Nanobody mutations against bacterial ribonucleoside-diphosphate reductase

Target, ribonucleoside-diphosphate reductase (possibly a single domain): MHAIIYTKPNCPKCRLTDARLSMPHTTRLATDDDYTRFRAKGYQSMPVVQVYRGGTVVDEWSDLQVDSINRWNHA

Starting nanobody, numbered sequentially like the target rather than by an antibody scheme: QVQLQESGGGLVQPGGSLRLSCAASGSISGLDAMGWYRQAPGKQRELVAAIFSGGTTVYADSVKGRFTISRDNAKNTVYLQMNSLKPEDTAVYYCTAENLSRRLDYWGQGTQVTVSS

Here is the predicted structure of the unmutated complex.
């Protein structure tokens, strides 16, 4: 499994999510297309995190979510 | 190098309260966040709460409404007020401090909190 952390400039919540998520992950600066997709899902705050298994998103959240971080660190 | 000194742990009955303190000293310029982790026997460490230098706070759902994190920026001290304590809150609580841009993190030695009749 691998997570993608979508970030923005000057985002302490993005940096803390990156620092504390221990599962395999990469960070990616969100593009305008990414913002459009995330707003369509109702996400209003960065970061947005998507967890993939075999090309399928199996978990997803926006903002700094302590329980999501803990869940994947324990998995 | 940053040193973290926790205090305020102990034994309390269910429904009781404790206040944890953590003072940061040393090269403390550039710390972006401070927070608390806990580790119960036989479990992995989990993030409990964090506070950013700008005042934003975050909590694990299991402690929302019962625990409050706060920070005295002038003293570089973080507090965790723990109310309505439950036996499942029993753990070693570790203070943390982070320089997130330099990817440096610091950990205290931990303080035991035991909630039991």
């Amino acid at each position: 499994m691998h997570a993608i952390i979508y970030t923005k400039p000057n985002c302490p919540k993005c940096r803390l999510t990156d620092a504390r998520l221990s599962m395999p992950h990469t960070t990616r600066l969100a593009t305008d297309d990414d913002y459009t997709r995330f707003r369509a899902k109702g996400y209003q705050s960065m970061p947005v995190v998507q967890v993939y298994r075999g090309g399928t998103v199996v978990d997803e959240w926006s903002d700094l979510q302590v329980d999501s971080i803990n869940r994947w660190n324990h998995a | 190098q940053v040193q973290l000194q926790e205090s305020g742990g102990g034994l309390v009955q269910p429904g009781g309260s404790l206040r944890l303190s953590c003072a940061a000293s040393g090269s403390i310029s550039g710390l972006d966040a401070m927070g608390w982790y806990r580790q119960a026997p036989g479990k992995q460490r989990e993030l409990v709460a964090a506070i950013f230098s700008g005042g934003t706070t975050v909590y694990a759902d299991s402690v929302k409404g019962r625990f409050t994190i706060s920070r005295d920026n002038a003293k570089n001290t973080v507090y965790l007020q723990m109310n309505s304590l439950k036996p499942e809150d029993t753990a070693v609580y570790y203070c943390t401090a982070e320089n997130l841009s330099r990817r440096l993190d610091y950990w205290g030695q931990g303080t035991q909190v035991t909630v039991s009749s």

All structures and binding outcomes here are computed predictions, not measurements.

Q: The nanobody's Val58, in CDR2, packs against target Leu64 and Val66. Its Glu98, in CDR3, rests on target Leu16 and forms a salt bridge with Arg20. Is Val58Asp/Glu98Asp predicted to compromise binding?

A: Yes, severely, and the starting design remains the incumbent. No reliable binding pose emerges. Asp58 would put a charge against hydrophobic side chains, while the shorter Asp98 may struggle to reach target Arg20. Either could be responsible.

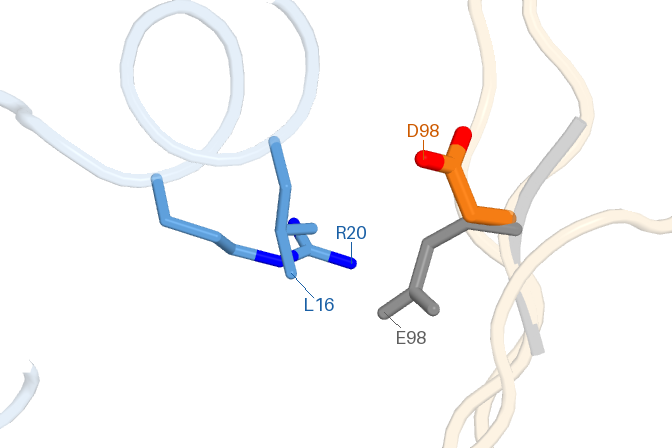
Glu98Asp overlaid on the incumbent's pose near target Leu16 and Arg20, with the old side chain gray, the new one orange and target residues blue. Only one of the repeated predictions is pictured each time, with dashes for its possible hydrogen bonds; some don't hold up in repeat predictions, and the text doesn't count them.

Q: Val58 sits on target Leu64 and Val66, and Ser101 in CDR3 grazes target Arg15. Is Val58Asp/Ser101Arg expected to raise or lower affinity?

A: It is expected to lower it sharply, and no dependable pose is found. Two poor variants now share Asp58, which casts suspicion on it, though Arg101 could also be repelled by target Arg15.

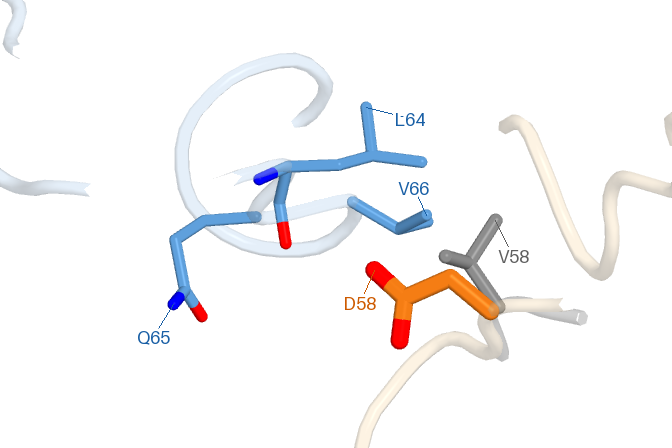
Val58Asp beside target Leu64, Gln65 and Val66.

Q: In CDR3, Thr96 has no consistent target contact, and Asp105 forms a salt bridge with target Arg20. How does Thr96Ile/Asp105Asn compare with the incumbent?

A: It is predicted to outperform it and becomes the new incumbent. Ile96 and Asn105 each only brush target Arg20, so the Asp105 salt bridge appears dispensable. Such light contacts do not explain the gain, and neither mutation can be credited alone.

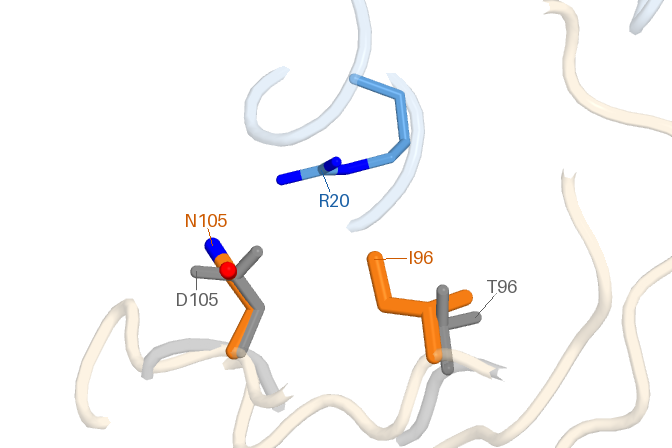
Thr96Ile and Asp105Asn around target Arg20.

Q: Phe52 in CDR2 lies against target Pro12, Lys13 and Leu16, and Leu100 in CDR3 against Arg15 and Leu16, all helical residues. Is Phe52Tyr/Leu100Phe a stronger or weaker predicted binder than the incumbent?

A: A much weaker one in the prediction, with no credible pose. Both side chains grow, one by a hydroxyl and the other to a rigid ring, and they may crowd the target helix around Leu16.

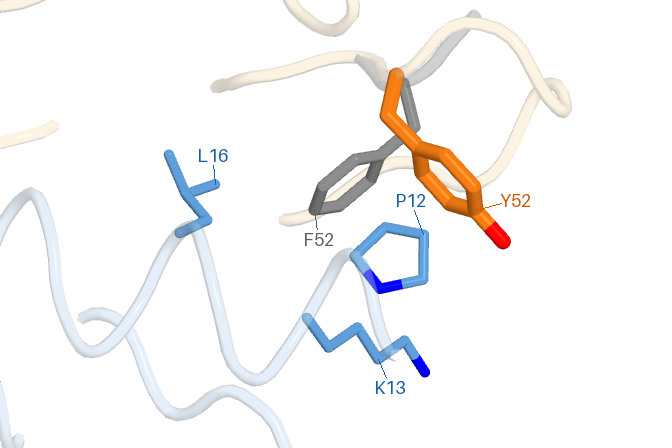
Phe52Tyr overlaid on the incumbent's pose near target Pro12, Lys13 and Leu16.

Q: Tyr59 in CDR2 makes only glancing contact with target Val66, while Leu100 packs against target Arg15 and Leu16. Does Tyr59Trp/Leu100Tyr compromise predicted binding?

A: Yes, heavily, and the complex has no reliable pose. Since Tyr59 is peripheral, another aromatic ring at 100 is the likelier cause, although Trp59 is not ruled out.

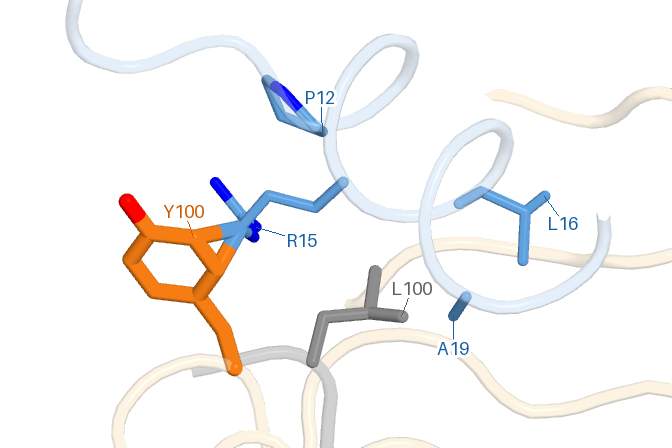
Leu100Tyr beside target Pro12, Arg15, Leu16 and Ala19.

Q: Phe52 covers target Pro12, Lys13 and Leu16, and Val58 covers target Leu64 and Val66. Is Phe52Leu/Val58Asp expected to enhance or reduce affinity?

A: A large reduction is expected, with no trustworthy pose. Asp58 has now fared badly with three different partners, plausibly because a carboxylate gives up water to sit on a nonpolar patch. The result therefore says little about Leu52.

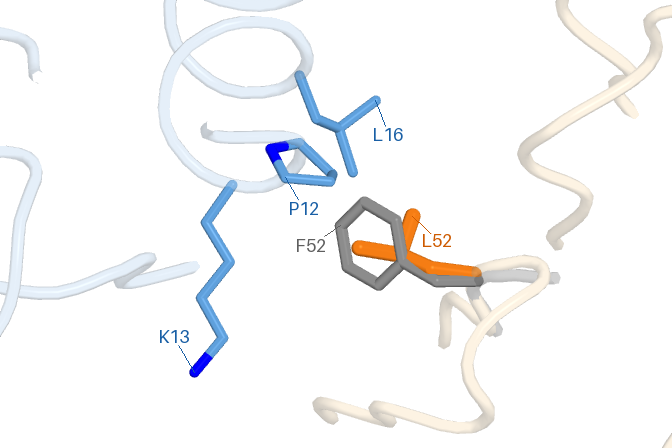
Phe52Leu overlaid on the incumbent's pose near target Pro12, Lys13 and Leu16.

Q: Tyr59 skims target Val66, and Leu100 rests on target Arg15 and Leu16. How does Tyr59Trp/Leu100Trp measure up to the incumbent?

A: It is predicted to fall far short. Trp59 still only skims target Val66. Trp100 keeps leucine's contacts and adds target Pro12, but the salt bridge from nanobody Arg103 to target Asp18 disappears. The bulky indole may displace CDR3, and touching more of the target need not mean fitting it better.

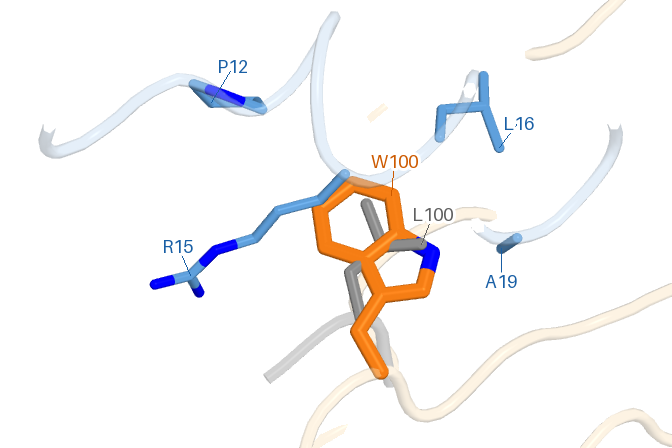
Leu100Trp beside target Pro12, Arg15, Leu16 and Ala19.

Q: Leu100 packs against target Arg15 and Leu16, and Arg103, also in CDR3, pairs with target Asp18. Would Leu100Glu/Arg103Thr be modelled as a stronger binder or a weaker one?

A: As a far weaker one, without a dependable pose. Glutamate might seem to suit target Arg15, but it is a poor partner for Leu16, and threonine cannot form the salt bridge to Asp18. Either loss could matter.

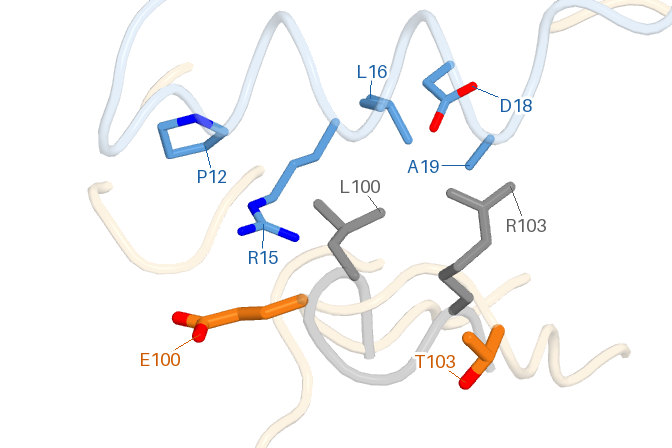
Leu100Glu and Arg103Thr overlaid on the incumbent's pose near target Pro12, Arg15, Leu16, Asp18 and Ala19.

Q: Tyr59 lightly touches target Val66, and Arg103 has its salt bridge to target Asp18. Does Tyr59Lys/Arg103Ser compromise predicted binding?

A: No, predicted binding is about the same, and the incumbent stays. Lys59 remains marginal at target Val66, and Ser103 makes no lasting contact. Unless the mutations offset each other, the salt bridge contributes little, which points to position 100 as the main problem in the previous two variants.

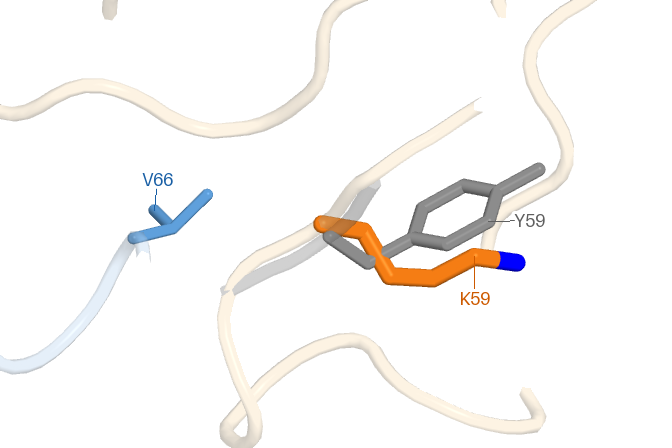
Tyr59Lys beside target Val66.

Q: Phe52 packs against target Pro12, Lys13 and Leu16, while Asn105 just brushes target Arg20. Is Phe52Leu/Asn105Gly expected to enhance or reduce affinity?

A: It is expected to enhance it, and this variant becomes the incumbent. Leu52 retains phenylalanine's contacts, Gly105 has no steady partner, and nanobody Glu98 no longer rests on target Leu16. Leucine may fit the helix more comfortably, or glycine may relax CDR3, but the contacts offer no clear explanation.

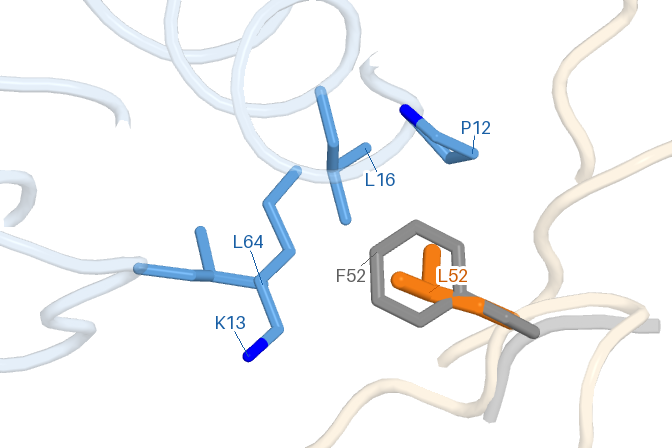
Phe52Leu beside target Pro12, Lys13, Leu16 and Leu64.

Q: Leu52 now lies on target Pro12, Lys13 and Leu16, and Ser101 has no stable contact. How does Leu52Asp/Ser101Gln compare with the incumbent?

A: It is predicted to do far worse, and no convincing pose is found. Despite the positive charge on target Lys13, position 52 probably needs nonpolar bulk to cover Pro12 and Leu16. A contribution from Gln101 cannot be excluded.

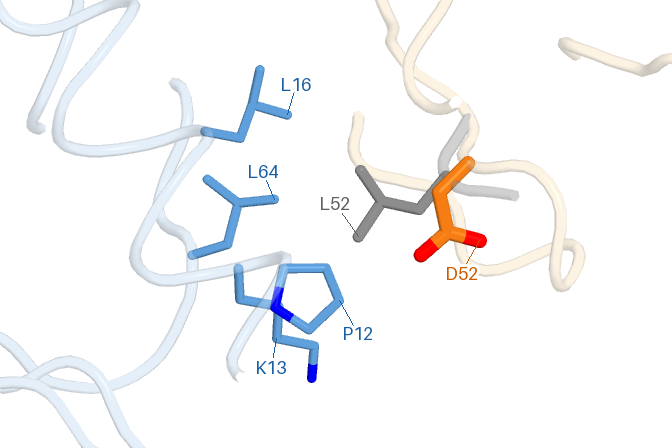
Leu52Asp overlaid on the incumbent's pose near target Pro12, Lys13, Leu16 and Leu64.

Q: Val58 still packs against target Leu64 and Val66, and Glu98 keeps its salt bridge to target Arg20. On this incumbent, does Val58Asp/Glu98Asp give a stronger or weaker predicted binder?

A: A much weaker predicted binder, again with no reliable pose. The mutations accumulated elsewhere do not rescue this pair, consistent with a local mismatch such as a charge on the target's hydrophobic patch.

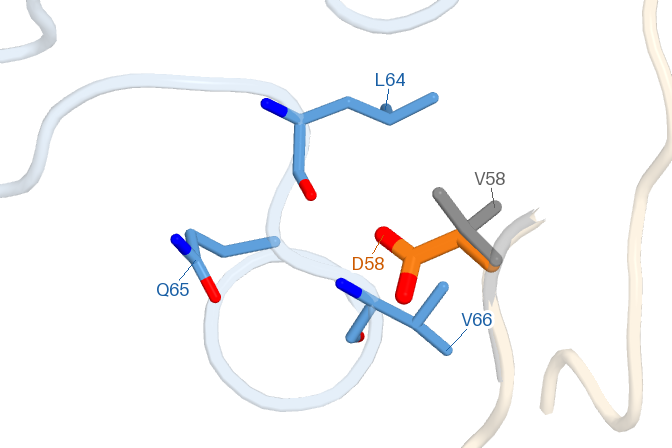
Val58Asp overlaid on the incumbent's pose near target Leu64, Gln65 and Val66.

Q: Glu98 forms a salt bridge with target Arg20, and Gly105 has no regular contact. Does Glu98Ser/Gly105Asn compromise predicted binding?

A: No, it strengthens predicted binding and becomes the incumbent. Ser98 and Asn105 both hydrogen-bond to target Arg20. Ile96 and framework Leu47 now pack against that arginine, while framework Tyr37 loses its hydrogen bond to it. The smaller serine may let the arginine settle between nonpolar and neutral polar groups, though the gain belongs to the pair of mutations.

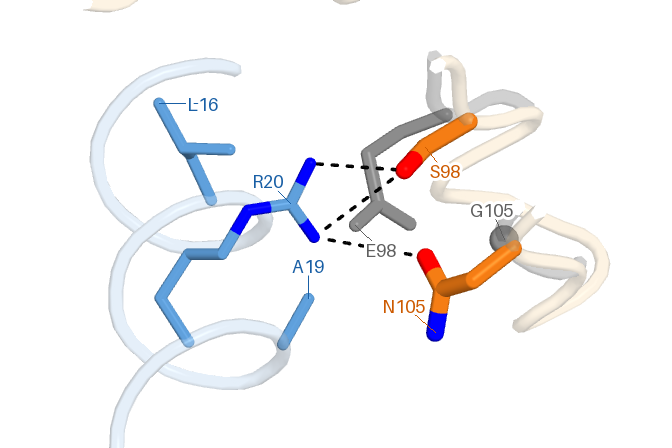
Glu98Ser and Gly105Asn near target Leu16, Ala19 and Arg20.

Q: Leu100 packs against target Arg15 and Leu16, and Asn105 hydrogen-bonds to target Arg20. Is Leu100Pro/Asn105Glu expected to raise or lower affinity?

A: It is expected to lower it greatly. Pro100 touches target Arg15 and Ala19 but leaves Leu16. Salt bridges form from Glu105 to target Arg20 and from nanobody Asp32 to target Arg15, while Ser98 loses its hydrogen bond. The new charge pairs apparently cannot make up for lost packing or a loop constrained by proline.

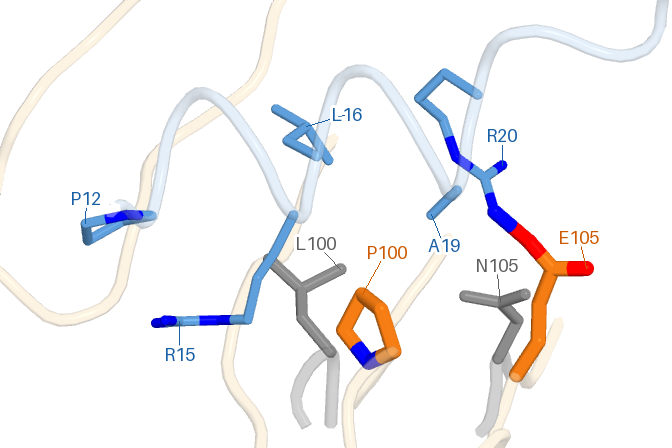
Leu100Pro and Asn105Glu near target Pro12, Arg15, Leu16, Ala19 and Arg20.

Q: Val58 rests on target Leu64 and Val66, and Asn105 has its hydrogen bond to target Arg20. How does Val58Asp/Asn105Thr fare against the incumbent?

A: It is predicted to underperform by a wide margin. The pose shifts, with Asp58 still against target Leu64 and Val66 and now hydrogen-bonded to the Val66 backbone. Thr105 hardly reaches target Arg20. A backbone hydrogen bond probably does not repay burying a charge, and the loosened hold on the arginine may add to the cost.

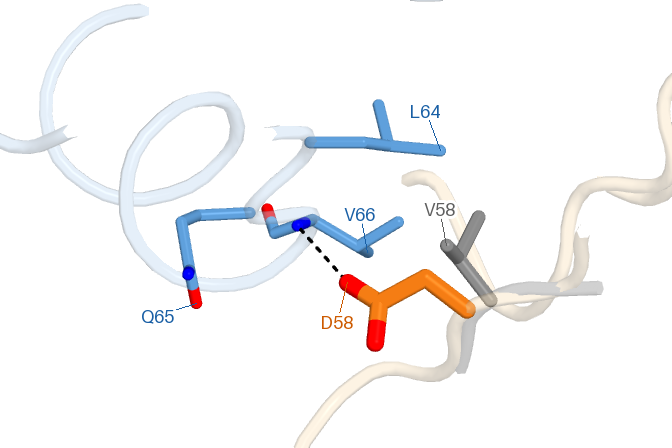
Val58Asp beside target Leu64, Gln65 and Val66.

Q: Ser98 and Asn105 each hydrogen-bond to target Arg20. Is Ser98Glu/Asn105Tyr a stronger or weaker predicted binder than the incumbent?

A: A far weaker one by prediction. Glu98 packs against target Arg20 and restores the salt bridge, and nanobody Tyr37 regains its hydrogen bond. However, Tyr105 lies on target Ala19 instead, and Leu47 and Ile96 lose their packing against the arginine. The larger side chains seem to undo the snug arrangement around it.

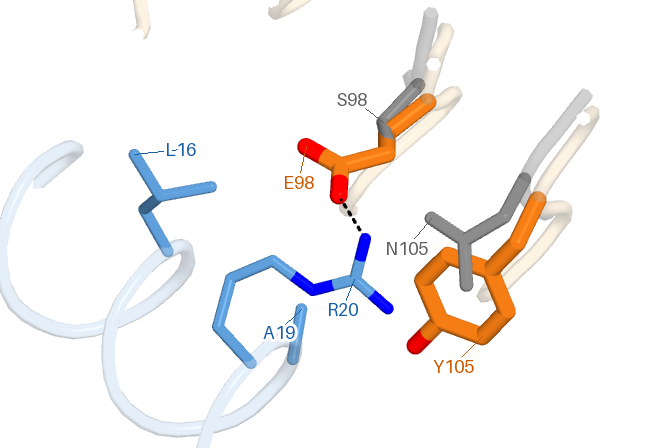
Ser98Glu and Asn105Tyr near target Leu16, Ala19 and Arg20.

Q: Leu52 packs against target Pro12, Lys13 and Leu16, and Ser98 hydrogen-bonds to target Arg20. Does Leu52Ile/Ser98Asp compromise predicted binding?

A: Yes, drastically, and no credible pose remains. Isoleucine branches closer to the backbone and may fit the helix poorly, while aspartate may disturb the setting of target Arg20. Every variant containing Asp98 has fared badly, but always with a second mutation, so the cause stays uncertain.

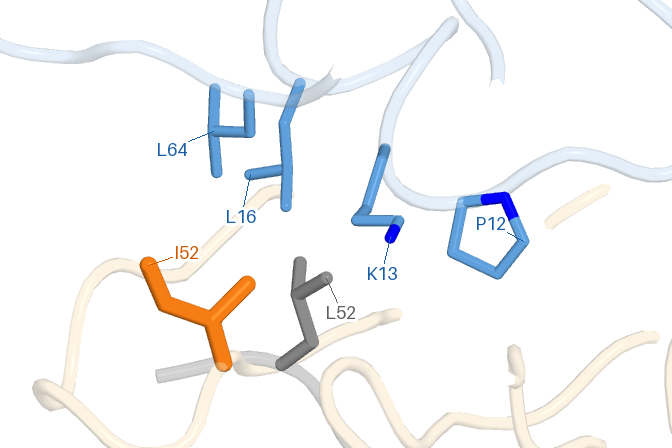
Leu52Ile beside target Pro12, Lys13, Leu16 and Leu64.

The best design overall is the incumbent established by Glu98Ser/Gly105Asn, which differs from the start by Phe52Leu/Thr96Ile/Glu98Ser/Asp105Asn. It is predicted to bind far better than the starting nanobody, with a confidently modelled interface.

Final nanobody: QVQLQESGGGLVQPGGSLRLSCAASGSISGLDAMGWYRQAPGKQRELVAAILSGGTTVYADSVKGRFTISRDNAKNTVYLQMNSLKPEDTAVYYCIASNLSRRLNYWGQGTQVTVSS

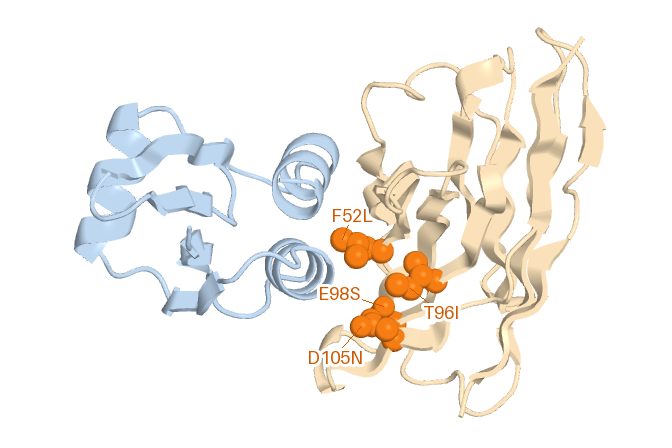
The final complex, with the target pale blue, the nanobody pale orange and side chains that differ from the start as orange spheres.

The predictions favor nonpolar side chains of moderate size on this target's hydrophobic surfaces: nanobody Leu52 against target Pro12, Lys13 and Leu16, Leu100 against Arg15 and Leu16, and Val58 against Leu64 and Val66. Phenylalanine also serves at 52. For target Arg20, they favor packing from nanobody Tyr37, Leu47 and Ile96, together with neutral hydrogen bonds from Ser98 and Asn105, over the salt bridges tried.

The nanobody framework supplies further contacts that no mutation tests. Gln44 and Arg45 meet target His74, Leu47 meets Val66 and Asn70, and Asp61 makes a backbone hydrogen bond with Asp67 despite their like charges. Positions 59 and 103 look tolerant, even though Arg103 pairs with target Asp18.

The predictions disfavor aspartate at 58 and aromatic, acidic or proline replacements at 100. More tentatively, they argue against aspartate at 52 or 98, tyrosine or isoleucine at 52, and glutamate, threonine or tyrosine at 105. Every variant carries two mutations, so the patterns that recur with different partners deserve the most trust.